# A nanobody against Stage V sporulation protein S

A methionine on a helix of the target, Stage V sporulation protein S, joins an alanine and a leucine in a hydrophobic patch beneath the starting nanobody's CDR3 loop. All structures and binding effects here are computed predictions, not experimental measurements.

Target: MESNKDTQSQSPQVPKKVDRTVTGPLGEDSPQLLQVASGSTPSSVAGAIAGMIREKGYCELQAIGAGAVNQSVKAIAIARGYMAPSGIDLVCIPAFVDVKISGEDRTAIKFVIEPRHQRTH

Starting nanobody: QVQLVETGGGLVQPGGSLRLSCAASGFTFSYYAMGWARQVPGKGLEWVSYITSRGRTNYQDSVKGRFTISRDNAKSTVYLQMNSLKPEDTAVYYCATAIYDIDLGKYVYSWGQGTQVTVSS

Folding the sequences together gives this model.
């Protein structure tokens, strides 16, 4: 019963970055947003899109510059393939947005991705 | 490339005040909840306060009425105003947010380096 007196590790005890699901107060308000770069791998982004669609029913991508836009479009196309066996047909709506990153105002394209809505009577 | 840099810690007498600042970069700050956690020497990390992207706040019971979290989206900065400080508030204070890591396929916490707050007579 006395071995439990030890303090935790001598290093600060911060949450591990590899946790699959963020727990605690910050995770409840996390946006469904992926920041895509020109160096992003389209298949990795597509996997993240599919995961976010499965979890919350929508996903947004933010792309600054032509290269990031290119990788975003490729990723969306790949994600449509990932979701087709599940009967989910993804669509996207691009829009310009102004964002501040590292103190700089930047113009980005945001892609809103969601399942195609069907109208029924 | 997410960076969080805390400032404003120091030595203060009981009943005194400090204001912590956390400068954020590498992400679209206004979209994300921000939080403060603290680690008392030899103990685990505990959440102190958070503020959502829309400005809703939450506080640990022991600091309610004494601490105020706020954010300035134009400056990409979150603050913790600490009033009526007590010796038990002595800790390293960390700024945090939860960002989706495309390569890991999950949200992970991003932490600052921490700032020491010492309350003693």
């Amino acid at each position: 019963m006395e071995s439990n007196k030890d303090t935790q590790s001598q290093s600060p005890q911060v949450p591990k970055k590899v946790d699959r699901t963020v727990t605690g107060p910050l995770g409840e308000d996390s946006p469904q947003l992926l920041q895509v770069a020109s160096g992003s791998t389209p298949s990795s982004v597509a996997g993240a899109i599919a995961g976010m669609i499965r979890e919350k029913g929508y996903c947004e991508l933010q792309a600054i510059g032509a290269g990031a836009v290119n990788q975003s479009v490729k990723a969306i196309a790949i994600a449509r393939g990932y979701m087709a066996p599940s009967g989910i047909d993804l669509v996207c709506i691009p829009a310009f947005v102004d964002v501040k990153i590292s103190g700089e105002d930047r113009t980005a394209i945001k892609f809103v991705i969601e399942p195609r809505h069907q109208r029924t009577h | 490339q997410v960076q969080l840099v805390e400032t404003g810690g120091g030595l203060v007498q009981p009943g005194g005040s400090l204001r912590l600042s956390c400068a954020a970069s590498g992400f679209t700050f206004s979209y994300y909840a921000m939080g403060w956690a603290r680690q008392v020497p030899g103990k685990g990390l505990e959440w102190v306060s958070y503020i959502t992207s829309r400005g809703r706040t939450n506080y640990q019971d022991s600091v309610k009425g004494r601490f105020t979290i706020s954010r300035d989206n134009a400056k990409s900065t979150v603050y913790l105003q600490m009033n009526s400080l007590k010796p038990e508030d002595t800790a390293v204070y960390y700024c945090a947010t939860a960002i989706y890591d495309i390569d890991l396929g999950k949200y992970v916490y991003s932490w600052g380096q921490g700032t020491q707050v010492t309350v003693s007579s």

Numbering is sequential along each chain, without an antibody scheme. Each round makes replacements in the incumbent, the best binder design so far.

## Round 1

The short version for p.Thr52Ser with p.Tyr100Trp: likely much worse binding. In the incumbent, CDR2 Thr52 touches target Asp29, and CDR3 Tyr100 rests on target Leu34, Ala48 and Met52. The variant cannot be placed reliably, so either the missing methyl or the larger ring could be responsible. Neither is kept.

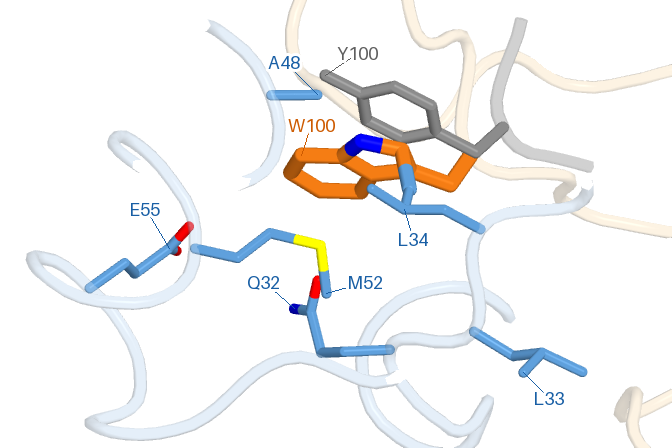
Replacement p.Tyr100Trp near target Leu34, Ala48 and Met52, with the old side chain gray, the new one orange and target residues blue. In every panel, a dashed line is a polar contact in that particular model; some don't hold up in repeat predictions, and the text doesn't count them.

## Round 2

In CDR2, p.Tyr50Glu is predicted to make the nanobody bind far worse, and is dropped. Tyr50 lies against target Pro25, a favorable pairing of rings. The variant's position is uncertain, but a carboxylate plausibly suits this nonpolar spot poorly.

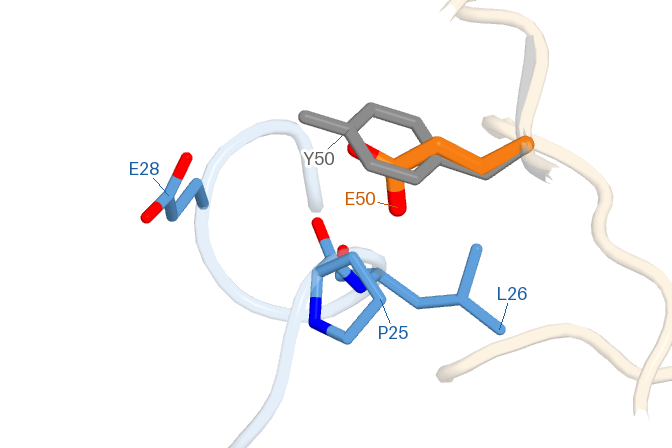
Replacement p.Tyr50Glu, overlaid on the earlier design's pose, near target Pro25, Leu26 and Glu28.

## Round 3

When p.Tyr31Trp and p.Tyr107Trp are modeled together, the complex is destabilized. CDR1 Tyr31 contacts target Leu33, while CDR3 Tyr107 meets target Ser30 and hydrogen-bonds to the Pro31 backbone. No dependable arrangement emerges for the tryptophans, and their effects cannot be separated. Both are discarded.

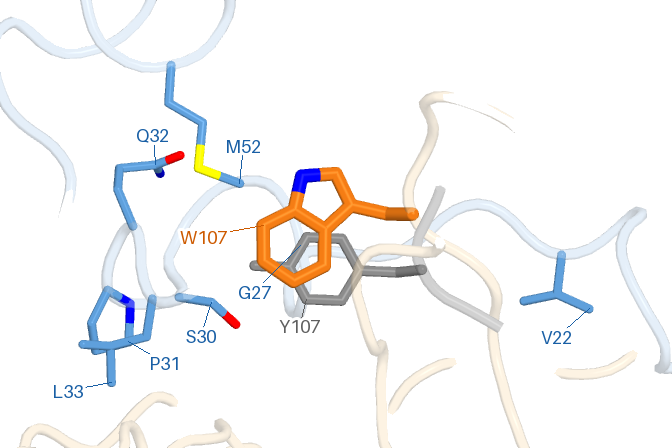
Replacement p.Tyr107Trp near target Ser30, Pro31 and Gln32.

## Round 4

If p.Tyr100Ser goes ahead, the incumbent is expected to be much the better binder, so tyrosine stays. Serine is probably too short and polar to cover target Leu34, Ala48 and Met52, although the variant yields no trustworthy structure to confirm this.

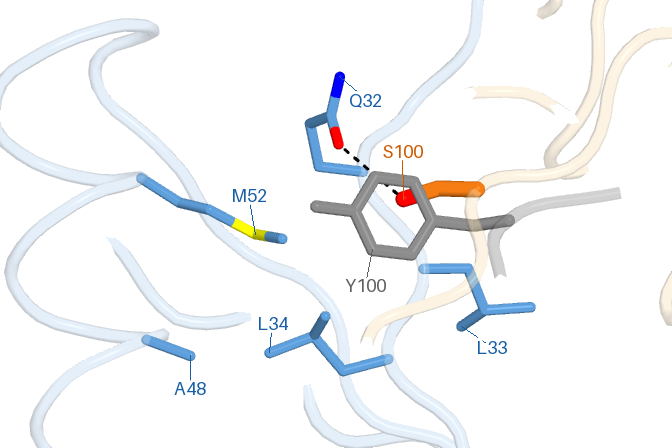
Replacement p.Tyr100Ser near target Leu34, Ala48 and Met52.

## Round 5

The short version for p.Tyr107Arg: likely much better binding. Arginine preserves the tyrosine's hydrogen bond to the target Pro31 backbone, adds hydrogen bonds to Ser30 and Gln32, touches Val22 and forms a salt bridge with Glu55. Its length and charged, hydrogen-donating tip appear to suit this polar loop and neighboring acid. The variant becomes the incumbent.

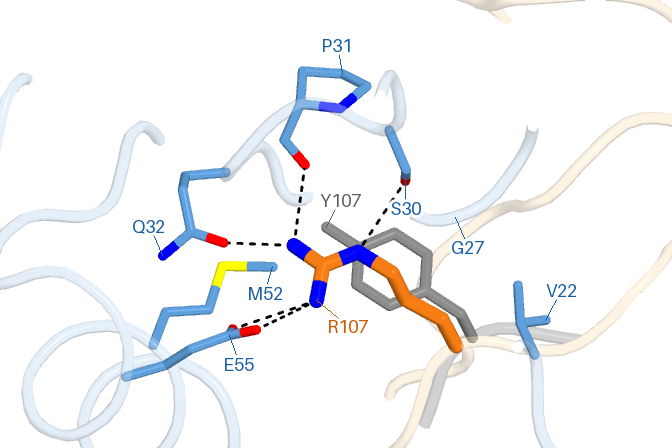
Replacement p.Tyr107Arg near target Ser30, Pro31, Gln32 and Glu55.

## Round 6

In CDR1, p.Tyr32Asn is predicted to make binding far worse, and is set aside. Asparagine still touches target Pro31, but presumably offers it less surface than an aromatic ring does. Elsewhere, binder Trp111 loses contact with target Pro15.

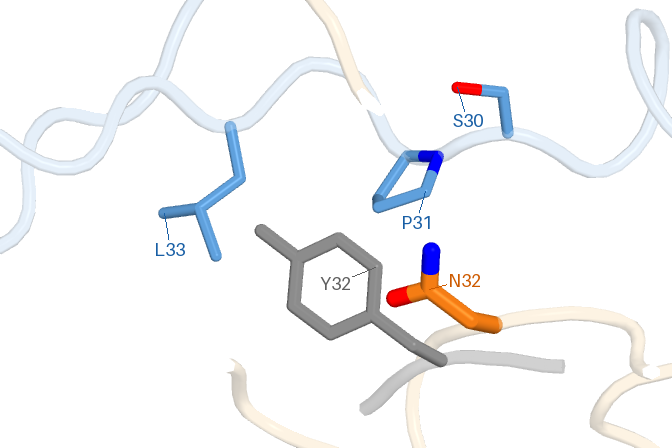
Replacement p.Tyr32Asn near target Ser30, Pro31 and Leu33.

## Round 7

When p.Arg107Ser and p.Tyr109Asp are modeled, the complex is greatly destabilized. Ser107 makes no lasting contact in place of the arginine's network. In CDR3, Tyr109 covers target Val22 and Leu26 and hydrogen-bonds to the Thr23 backbone, whereas Asp109 engages only Thr23. The nanobody also shifts. Either replacement may contribute, and the incumbent stands.

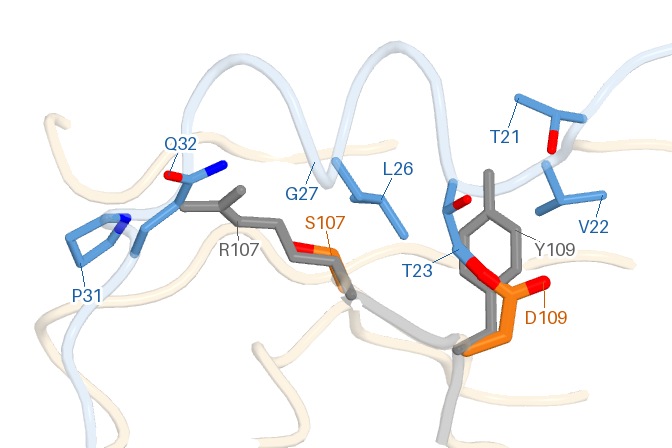
Replacements p.Arg107Ser and p.Tyr109Asp near target Val22, Thr23, Leu26 and Gln32.

## Round 8

If p.Asp101Glu and p.Tyr109Val go ahead, the incumbent is expected to be outperformed as a binder. CDR3 Asp101 has no stable partner, but the longer glutamate forms a salt bridge with target Arg20. Val109 gives up the tyrosine's contacts with target Val22 and Leu26, rests against Thr23 and hydrogen-bonds to Arg20 through its backbone. Binder Leu45 also gains contact with target Val18.

The smaller side chain may let the target loop draw alongside CDR3, though neither replacement is tested alone. Both enter the incumbent.

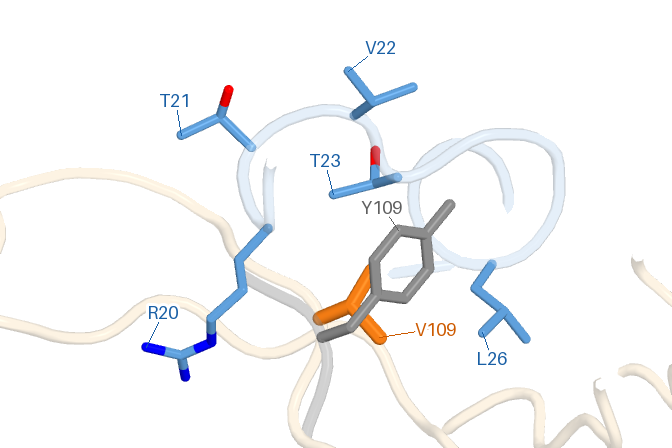
Replacement p.Tyr109Val near target Arg20, Val22, Thr23 and Leu26.

## Round 9

The short version for p.Ala98His: likely much worse binding. CDR3 Ala98 nestles against target Thr23 and Leu26. Histidine trades Thr23 for Gly27 while retaining a backbone hydrogen bond to Ser30, and binder Thr52 and Lys106 lose their contacts with target Asp29 and Thr21. The ring probably crowds a tight space, and alanine stays.

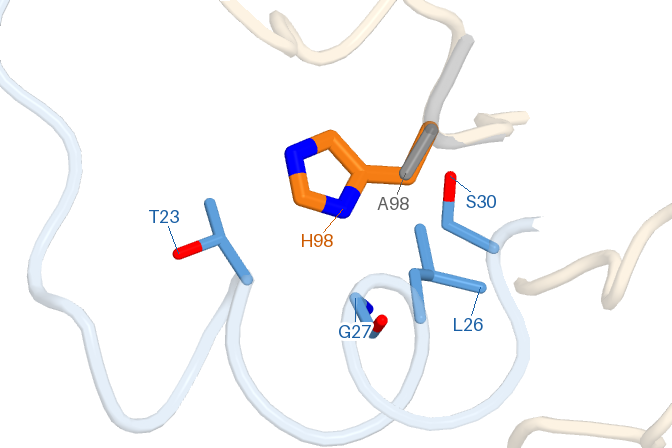
Replacement p.Ala98His near target Thr23, Leu26, Gly27 and Ser30.

## Round 10

In CDR1, p.Tyr32His is predicted to make binding worse, and is not adopted. Histidine keeps the contact with target Pro31, but hydrogen bonds from binder Ser76 to target Gly103 and binder Ala98 to target Ser30 disappear. As with asparagine, a smaller, more polar side chain seems a poorer partner for proline.

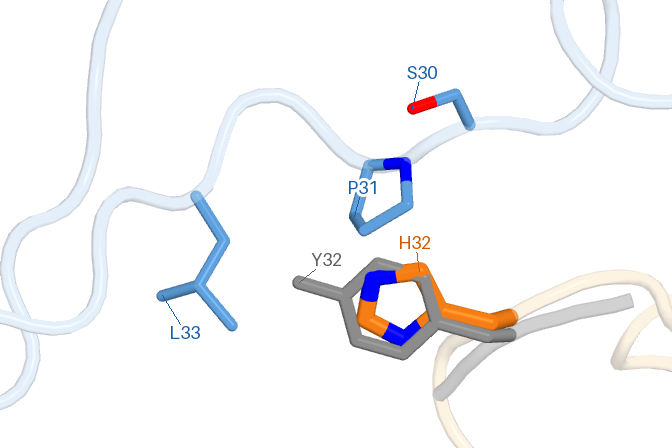
Replacement p.Tyr32His near target Ser30, Pro31 and Leu33.

## Round 11

When p.Glu101Gln is modeled, the complex is about as stable as before, and the incumbent is retained. Neutral glutamine loses the salt bridge to target Arg20, while binder Leu45 and Trp47 make new contacts around target Pro15 and Val18. The bridge may contribute little, or these gains may offset its loss.

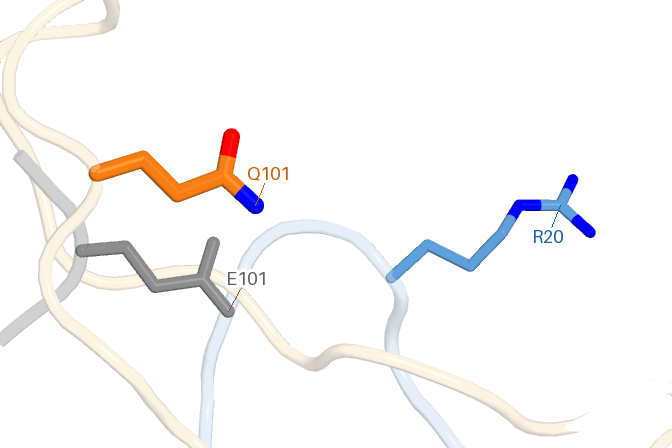
Replacement p.Glu101Gln near target Arg20.

## Round 12

If p.Thr28Ala goes ahead, the incumbent is expected to remain the better binder, so threonine stays. CDR1 Thr28 hydrogen-bonds to target Gln62 and touches Val99, a dual role suited to its hydroxyl and methyl. Alanine keeps only the backbone hydrogen bond to target Gln35, and nearby binder Gly26 loses its own bond to that residue.

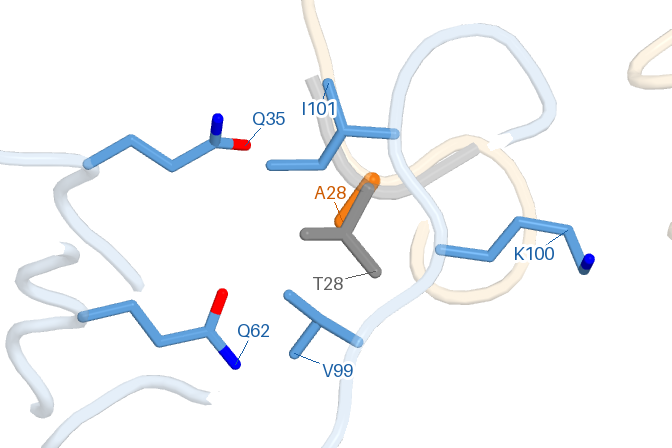
Replacement p.Thr28Ala near target Gln35, Gln62 and Val99.

## Round 13

The short version for p.Arg107Gln with p.Val109Ser: likely much worse binding. Gln107 meets target Gly27 and Gln32 but lacks the arginine's salt bridge and hydrogen bonds to the Ser30–Gln32 loop. Ser109 maintains backbone bonding to target Arg20 but loses the contact with Thr23. Either loss could matter, and neither replacement is kept.

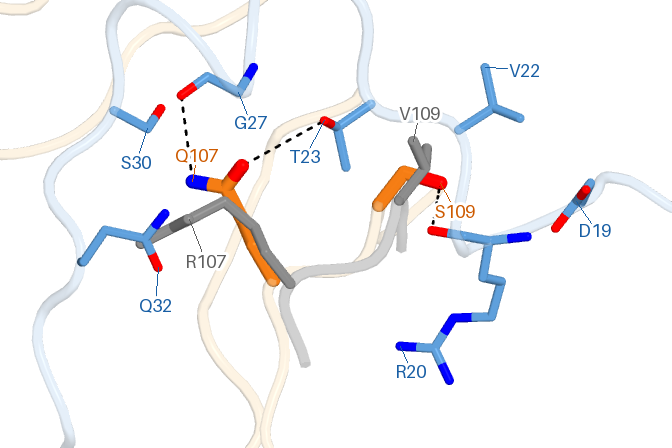
Replacements p.Arg107Gln and p.Val109Ser near target Arg20, Thr23, Gly27 and Gln32.

## Round 14

On its own, p.Arg107Gly is predicted to make binding far worse, and is dropped. Glycine has no side chain to reach target Ser30, Gln32 or Glu55 and may also loosen CDR3. The variant's placement is too uncertain to distinguish these explanations.

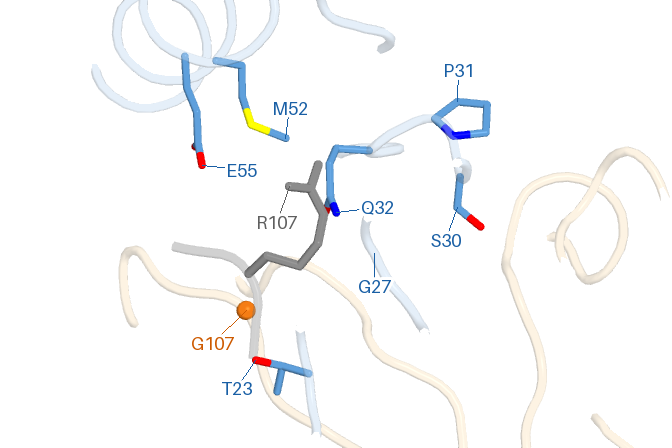
Replacement p.Arg107Gly near target Ser30, Gln32 and Glu55.

## Round 15

When the reversion p.Arg107Tyr is modeled, the complex is greatly destabilized. Tyrosine touches target Ser30 and bonds to the Pro31 backbone, but the hydrogen bonds to Ser30 and Gln32 and the Glu55 salt bridge vanish, and the nanobody shifts. Bulk alone apparently cannot substitute for arginine's polar network, so the incumbent stands.

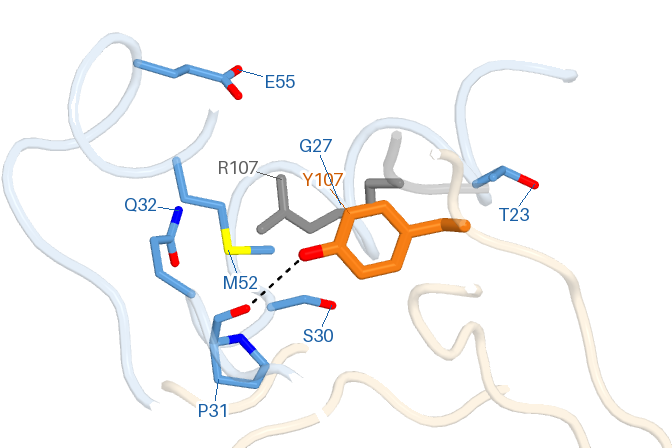
Replacement p.Arg107Tyr near target Ser30, Pro31, Gln32 and Glu55.

## What this target wants

The best design, from round 8, carries p.Asp101Glu, p.Tyr107Arg and p.Tyr109Val. Its interface is modeled with confidence, and it is predicted to bind far better than the starting nanobody.

Final nanobody: QVQLVETGGGLVQPGGSLRLSCAASGFTFSYYAMGWARQVPGKGLEWVSYITSRGRTNYQDSVKGRFTISRDNAKSTVYLQMNSLKPEDTAVYYCATAIYEIDLGKRVVSWGQGTQVTVSS

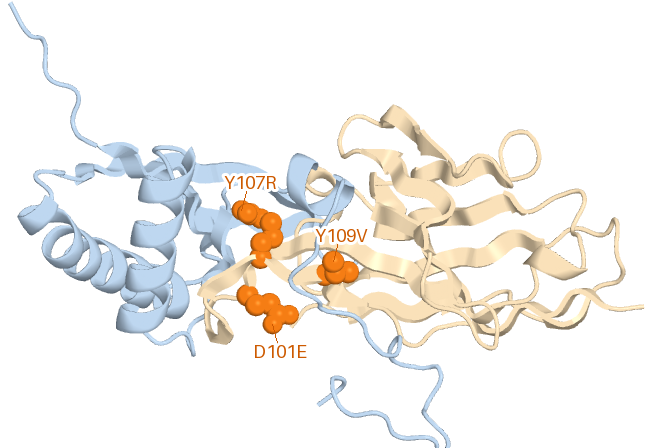
The whole final complex, with the target pale blue, the binder pale orange and side chains that differ from the start as orange spheres.

The predictions most clearly favor arginine at binder position 107, linking the target's Ser30–Gln32 loop to Glu55. They also favor tyrosines on nonpolar surfaces: binder Tyr100 on target Leu34, Ala48 and Met52, binder Tyr50 on target Pro25, and binder Tyr32 on target Pro31. Small alanine suits binder position 98, and threonine at 28 serves both target Gln62 and Val99. Valine at binder 109 is supported only in combination with the replacement at 101, where glutamate and glutamine fare about equally.

The predictions argue against neutral residues at 107, smaller polar or charged replacements for those tyrosines, a bulky ring at 98 and trimming Thr28 to alanine.